Target, a zinc metalloprotease from Roseburia: MDGRCEDFSYQVIYKKVRHMTIRVTAAAQVIVTAPYGYPKETVRGFVEAKSDWIRKHLAQMQEKQTIVLSELSFGEDEERQLRALVDACFPAFADYRIPEPELRFRKMKSRWGSCNKARASITLNQALCAVPAECRTYVVVHELAHLVEANHSAAFYRVVETVLPKYKEYEKRLKGYALQNEK

Starting nanobody, numbered sequentially along its chain: QVQLVESGGGLVQAGGSLTLSCVASGRTRIIMSMGWFRQAPGKEREFVAAINRVLGSTNYADSVKGRFTISRDDAKNTVYLQMNSLKPEETAVYYCAASRVISTDLDEEDYDYWGQGTQVTVSS

Modelled complex:
């Protein structure tokens, strides 16, 4: 433990970086990355200046369910489940004439999925097997919709809503999960 | 090009049970949800139940909750409506409907395909 603000503690990690950053982990830990040579007082001043932001994110993490990526069990059965879900959802896009996507499955800390429209490639987070089926379906539909609309425009969300009218409910439930590499 | 064919309608005593079937044919892969509607003489067609093929979730009209059960057999492209504790006011033509939308909470106009209907008559 490298420092303390009034109602929380933080860890300082010195690295070859240009500027200080703060993150709040899924385990509700505050981690500050600082350039080598920064005085402890400078780091403390930065943390104090951001303390309202930190408190808000700490409260959010206490309300979330955490998925620890290093502890995920992801094998042949889990991959088959996600592929089957994509196959089940894909025909809902028949009128858009999207290409059949190449699928990849990764552990990702910051997102549930991604799409490269130009290459017709979708990456799904392995953590999707640990969320409810509705949330998993929303992510699949979301990434398939990117084969129609690359950007998160109004047109993109009309595609998502056309295929999955309850998507906002599922998106909200998904926000109740936090991803963490390790404890 | 999806066709829906209902069967299993007929005459039943009040309090009795009946199972309706709906077989889908043609381009069945594009069907994301299926449901049942009913229309009594002189009334508007009303929602009864729906099932989502992707999630398996179901939705029921309040008037049938606990008495009716919708289910599916994907291998046969068939959806079933088990109707228990039937009441005379449930006498109607029952229609099967299918949608390309992944939802069980749809308006009637969001169903793309319709069957011809099967008569259910519940006697006192």
């Amino acid at each position: 433990m490298d420092g303390r603000c009034e109602d929380f503690s933080y860890q300082v990690i010195y690295k070859k970086v240009r500027h200080m950053t703060i993150r709040v982990t899924a385990a509700a830990q505050v981690i500050v990355t600082a350039p080598y040579g920064y005085p402890k007082e400078t780091v403390r001043g930065f943390v104090e200046a951001k303390s309202d932001w930190i408190r808000k994110h700490l409260a959010q993490m206490q309300e979330k369910q955490t998925i620890v990526l290093s502890e995920l069990s992801f094998g042949e059965d889990e991959e088959r489940q996600l592929r089957a879900l994509v196959d089940a959802c894909f025909p809902a896009f028949a009128d858009y004439r999207i290409p059949e996507p190449e699928l990849r499955f990764r552990k990702m800390k910051s997102r549930w999925g991604s799409c490269n429209k130009a290459r017709a490639s979708i990456t799904l987070n392995q953590a999707l097997c640990a969320v409810p089926a509705e949330c998993r379906t929303y992510v699949v539909v979301h990434e398939l919709a990117h084969l129609v609309e690359a950007n998160h425009s109004a047109a993109f969300y009309r595609v998502v809503e056309t295929v999955l009218p309850k998507y906002k409910e599922y998106e909200k439930r998904l926000k109740g999960y936090a991803l963490q590499n390790e404890k | 090009q999806v066709q829906l064919v209902e069967s299993g309608g007929g005459l039943v005593q009040a309090g009795g049970s009946l199972t309706l079937s709906c077989v889908a044919s043609g381009r069945t892969r594009i069907i994301m949800s299926m449901g049942w509607f009913r229309q009594a003489p002189g009334k508007e067609r009303e929602f009864v139940a729906a099932i989502n093929r992707v999630l398996g979730s179901t939705n029921y009209a309040d008037s049938v909750k606990g008495r009716f059960t919708i289910s599916r057999d994907d291998a046969k492209n068939t959806v079933y409506l088990q109707m228990n504790s039937l009441k005379p006011e449930e006498t109607a033509v029952y229609y099967c409907a299918a949608s390309r939308v992944i939802s069980t909470d749809l308006d009637e106009e969001d169903y793309d395909y319709w069957g011809q209907g099967t008569q259910v008559t519940v006697s006192s």

All structures and binding outcomes here are computed predictions, not measurements.

## Mutant 1

The binder changes from I to V at position 102 and L to V at 106, both in CDR3. I102 rests against the target's V163 and L164 and shares a backbone hydrogen bond with V163, while L106 grazes P165. The pair is expected to hurt, so the starting sequence remains the working design. The model cannot place the mutant reliably, perhaps because valine is too short to fill the hydrophobic space at 102.

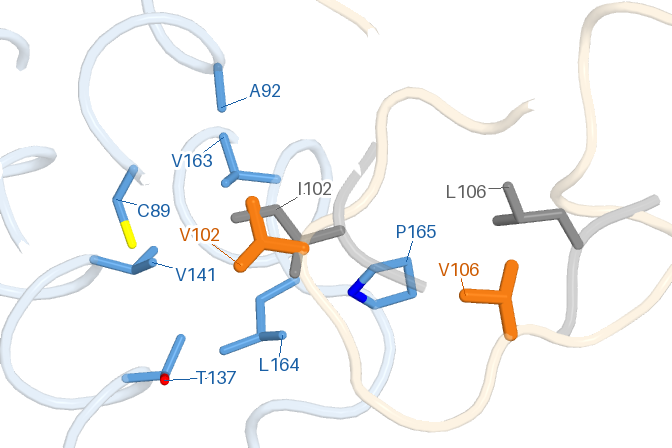
Substitutions at 102 and 106 near target V163, L164 and P165, with old side chains gray, new ones orange and target residues blue. The close-ups each come from a single predicted structure, whose polar contacts are dashed; only those that persist from model to model count as bonds in the text.

## Mutant 2

R becomes K at position 100, which forms a salt bridge with the target's D95, and L becomes G at 106, beside P165. Predicted binding is essentially unchanged, and neither substitution is kept. Lysine preserves the bridge, while G106 makes no lasting contact, suggesting that the leucine contributes little.

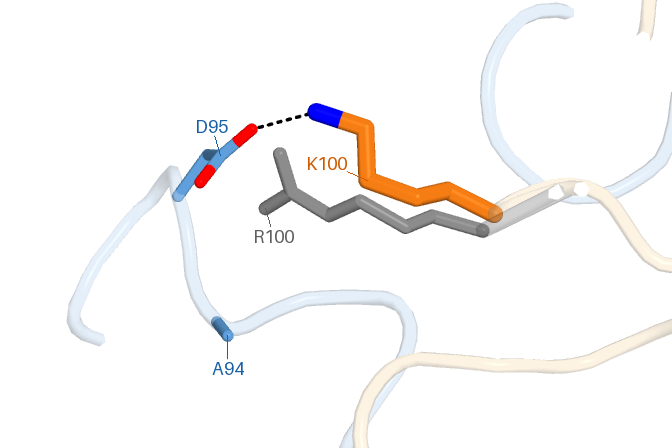
R to K at position 100, with target A94 and D95.

## Mutant 3

The substitutions are V to I at position 101 and D to T at 105, which lie against the target's P165 and K166 respectively. This mutant is more likely to bind, by the model, and becomes the working design. I101 still meets P165, and T105 only brushes K166. Isoleucine's extra carbon may cover the proline ring better, though the pair cannot be separated.

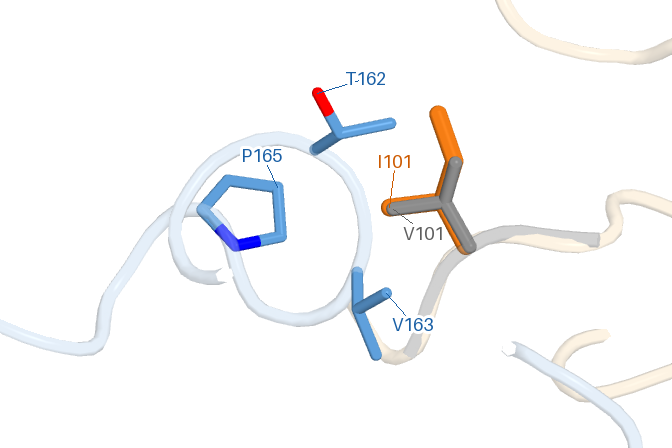
V to I at position 101, with target T162, V163 and P165.

## Mutant 4

This mutant takes I to Y at position 30 in CDR1, R to K at 100 and I to F at 101. The old residues respectively skim the target's P91 and A94, pair with D95 and cover P165. The combination is expected to hurt greatly and is dropped. No dependable complex emerges. Since lysine was tolerated earlier, crowding by either aromatic ring is the likelier cause.

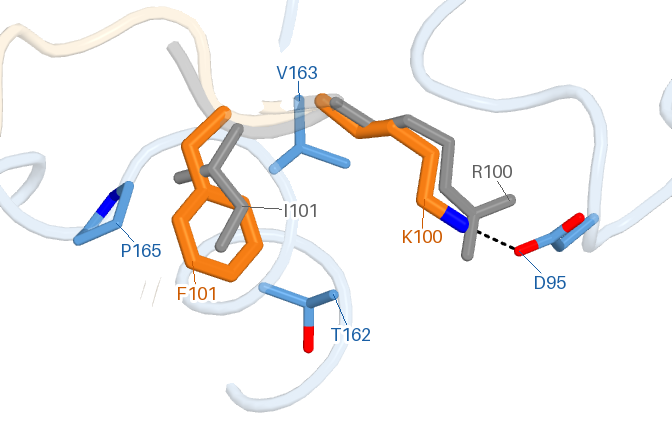
Substitutions at 100 and 101, with target D95 and P165.

## Mutant 5

S changes to N at position 33, R to K at 53 in CDR2, and S to D at 103. Only S103 has a steady partner, the target's P165. Together they are expected to help, and all enter the working design.

N33 and K53 remain free of steady contacts. D103 nestles against the target's L164, P165, K166 and Y170, hydrogen bonding to the K166 backbone and to Y170. The binder's I102 also reaches C89 and A92, and its T104 gains a backbone hydrogen bond to K166, while L55 leaves A133. Aspartate's short carboxylate, a good hydrogen bond acceptor, plausibly anchors the loop, although it is not tested alone.

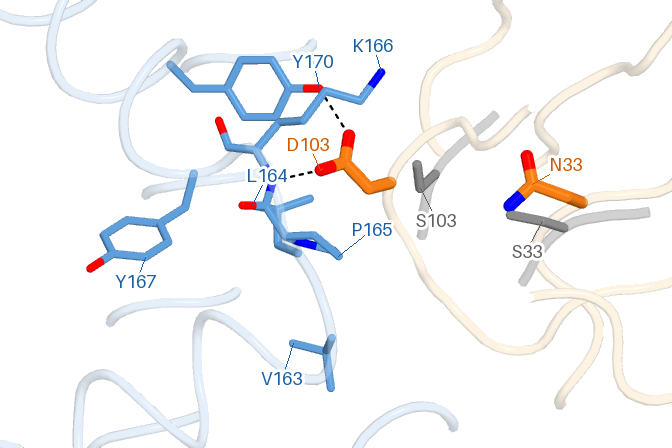
Substitutions at 33 and 103, with target L164, P165, K166 and Y170.

## Mutant 6

The binder goes from M to A at position 32, S to R at 57 and D to S at 103. M32 lies on the target's P91 and A92, S57 has no regular partner, and D103 bonds to K166 and Y170. By the model, binding is far less likely, and the mutant is discarded. Its placement is uncertain. Earlier designs bound in the model with S103, so lost methionine packing or the new arginine may add to the cost.

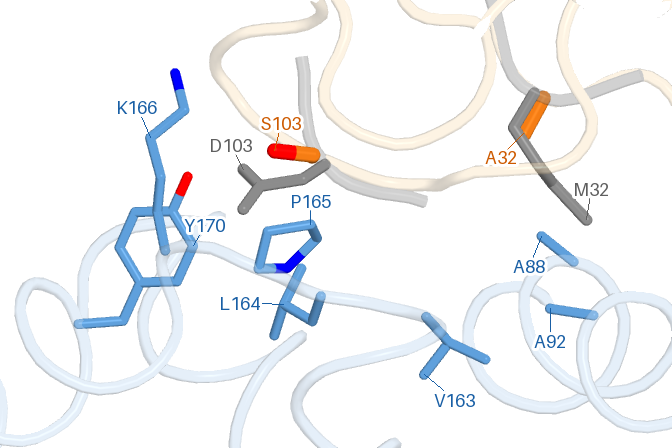
Substitutions at 32 and 103, overlaid on the earlier pose, with target A92, K166 and Y170.

## Mutant 7

I becomes S at position 30, R becomes T at 100, and D becomes Y at 103. These positions graze the target's P91, pair with D95, and bond to K166 and Y170 respectively. A large loss is predicted, and the working design stands. The model finds no convincing arrangement. Threonine cannot form the salt bridge, and tyrosine may be too bulky for aspartate's site.

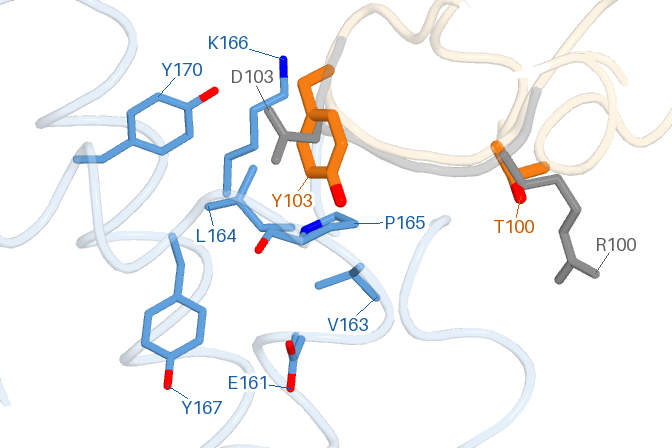
Substitutions at 100 and 103, overlaid on the earlier pose, with target P165, K166 and Y170.

## Mutant 8

The changes are M to Y at position 32, L to M at 55 and D to G at 103. M32 contacts the target's P91 and A92, L55 contacts E134 and T137, and D103 bonds to K166 and Y170. The mutant is about as likely to bind, by the model, and is not adopted.

Y32 lies along the target's A88, C89 and A92, hydrogen bonding to the backbones of both alanines, and M55 adds Y170. G103 makes only glancing contacts. The binder also loses V54's contact with A88, R100's salt bridge and T104's hydrogen bond. Gains apparently offset losses, so aspartate at 103 is not indispensable.

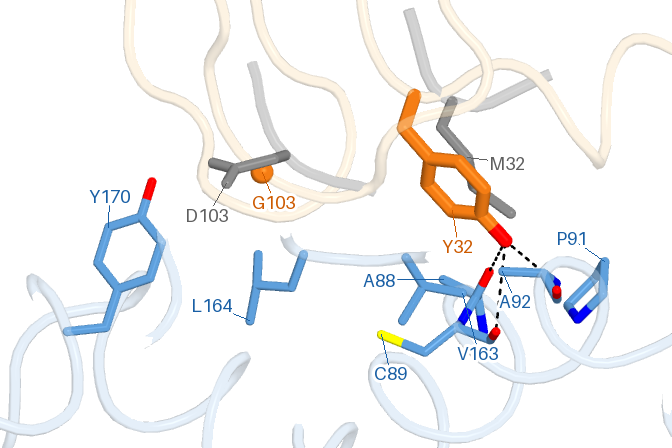
Substitutions at 32 and 103, with target A88, C89, A92 and Y170.

## Mutant 9

Here I changes to G at position 30, D to Y at 103 and T to V at 104. I30 skims the target's P91, while D103 and T104 both hydrogen bond to K166. The set is expected to hurt badly and is rejected. The complex is again poorly defined with tyrosine at 103, consistent with limited room there, though position 30 changes both times too.

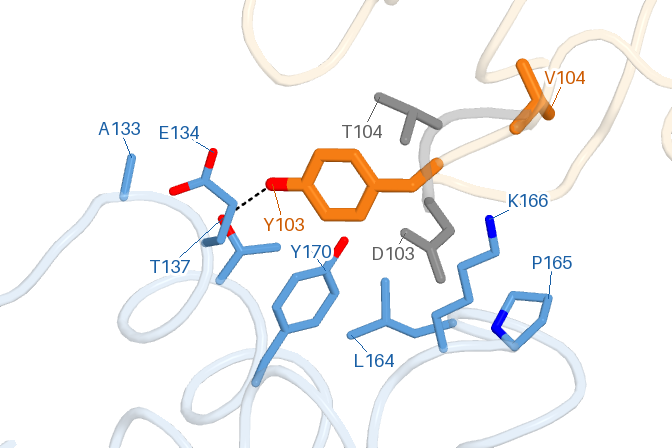
Substitutions at 103 and 104, with target P165, K166 and Y170.

## Mutant 10

I becomes L at position 101, over the target's P165, and T becomes I at 104, whose backbone bonds to K166. The model makes this mutant less likely to bind, so it is set aside. L101 retains its contact, but I104 loses the bond and only brushes K166. Leucine's different branching or the loss of threonine's hydroxyl may be responsible.

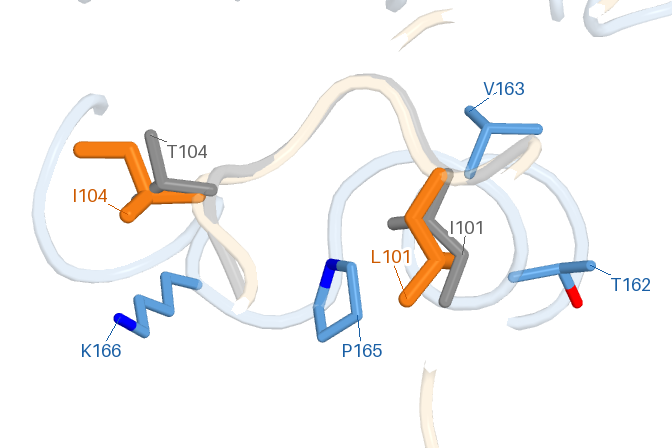
Substitutions at 101 and 104, with target P165 and K166.

## Mutant 11

This mutant combines L to V at position 55, D to E at 103 and T to Y at 104. L55 meets the target's E134 and T137, and the other two bond to K166. Binding is predicted to be much less likely, and nothing is retained. No reliable structure results. Glutamate keeps the charge but may overreach aspartate's partners, although either accompanying substitution could be the cause.

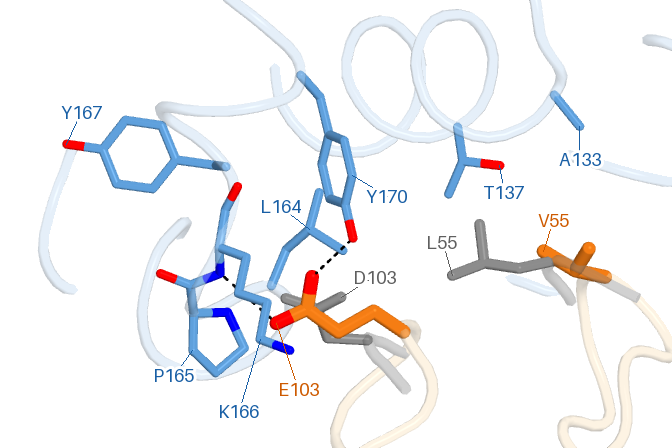
Substitutions at 55 and 103, with target T137, K166 and Y170.

## Mutant 12

L changes to T at position 55, I to F at 101 and I to W at 102. L55 touches the target's E134 and T137, I101 covers P165, and I102 sits among C89, A92, V163 and L164. These are expected to hurt severely and are dropped. The model settles on no clear complex. The rings may overfill sites suited to isoleucine, while threonine offers less nonpolar surface than leucine.

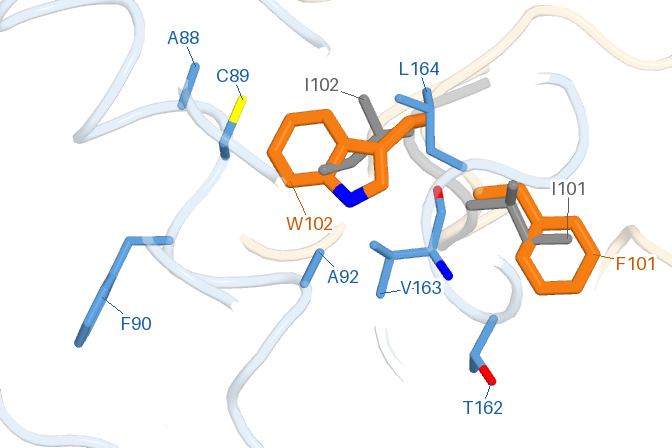
Substitutions at 101 and 102, overlaid on the earlier pose, with target C89, A92, V163 and L164.

## Mutant 13

The substitutions are R to Q at position 27, I to V at 30 and L to F at 55. R27 and I30 lightly touch the target's A94 and P91 respectively, and L55 rests on E134 and T137. The model rates binding as more likely, making this the working design. Q27 has no steady partner, V30 grazes P91 and A94, and F55 keeps leucine's partners. Its broad ring may cover that helix better, but the contacts alone do not explain the gain.

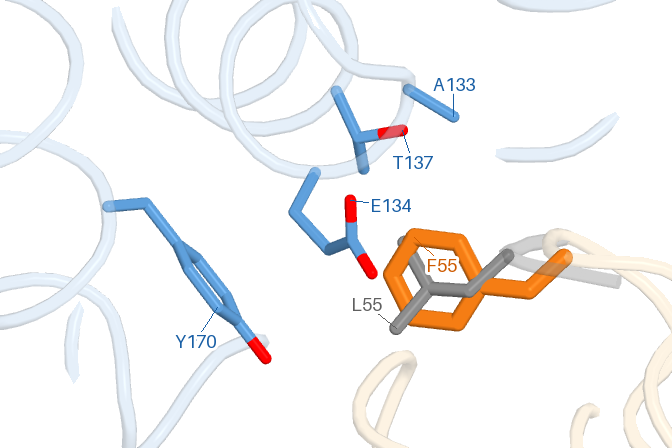
L to F at position 55, with target E134 and T137.

## Mutant 14

R becomes H at position 100, opposite the target's D95, and D becomes F at 103, beside K166 and Y170. The pair is expected to hurt greatly and is not kept. The mutant cannot be placed with confidence. Histidine is shorter and mostly uncharged, while phenylalanine adds bulk and cannot reproduce aspartate's hydrogen bonds.

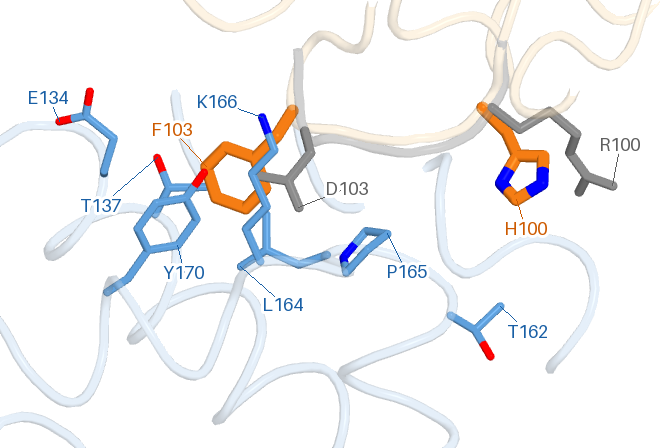
Substitutions at 100 and 103, overlaid on the earlier pose, with target P165, K166 and Y170.

## Mutant 15

I changes to A at position 101, against the target's P165, and T to I at 104, bonded to K166. The mutant is less likely to bind, by the model, and the working design stays. Both interactions survive, so the contacts leave the decline unexplained. Alanine may cover less proline, or isoleucine may suit 104 poorly, as mutant 10 also hints.

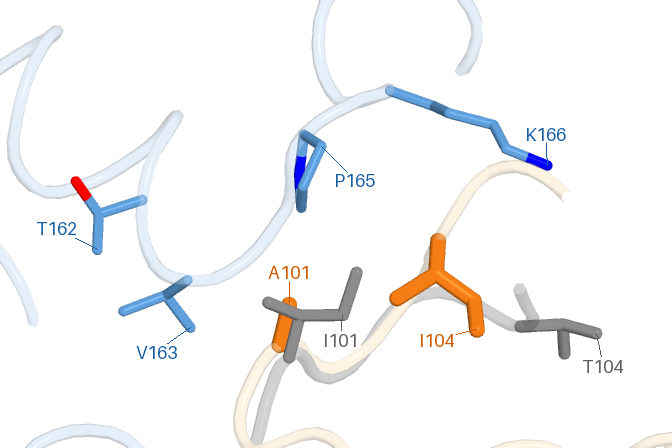
Substitutions at 101 and 104, with target P165 and K166.

## What the predictions favor

The best design is mutant 13, which includes the substitutions of mutants 3 and 5. It has a confidently modelled interface and is predicted to be far more likely to bind than the start.

Final sequence: QVQLVESGGGLVQAGGSLTLSCVASGQTRVIMNMGWFRQAPGKEREFVAAINKVFGSTNYADSVKGRFTISRDDAKNTVYLQMNSLKPEETAVYYCAASRIIDTTLDEEDYDYWGQGTQVTVSS

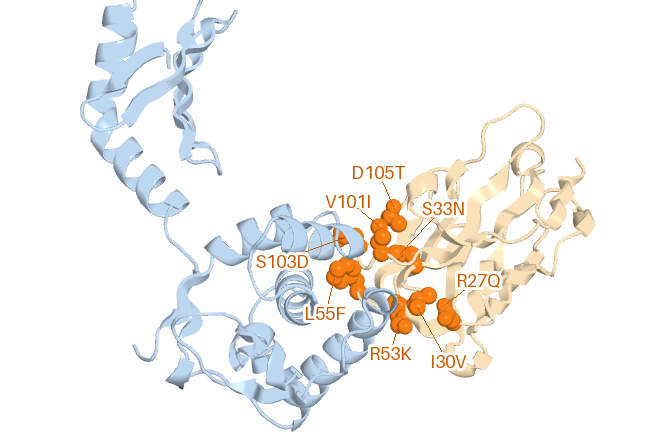
The final complex, with the target pale blue, the binder pale orange and side chains that differ from the start as orange spheres.

The predictions favor a CDR3 fitted closely to the target's V163 to K166 stretch. Isoleucine suits binder position 101, over P165, and position 102, among C89, A92, V163 and L164. Aspartate at 103 supplies hydrogen bonds to K166 and Y170, with threonine preferred at 104. A long, positive side chain at 100 pairs with the target's D95.

Outside CDR3, the favored binder has nonpolar M32 against the target's P91 and A92, R29 beside P91, V54 against A88, and a large hydrophobic residue at 55 over E134 and T137.

The predictions discourage aromatic rings at 101 to 104, glutamate at 103, hydrophobic replacements at 104, and shorter residues at 55, 100 or 102. Because every mutant combines substitutions, these preferences remain inferences.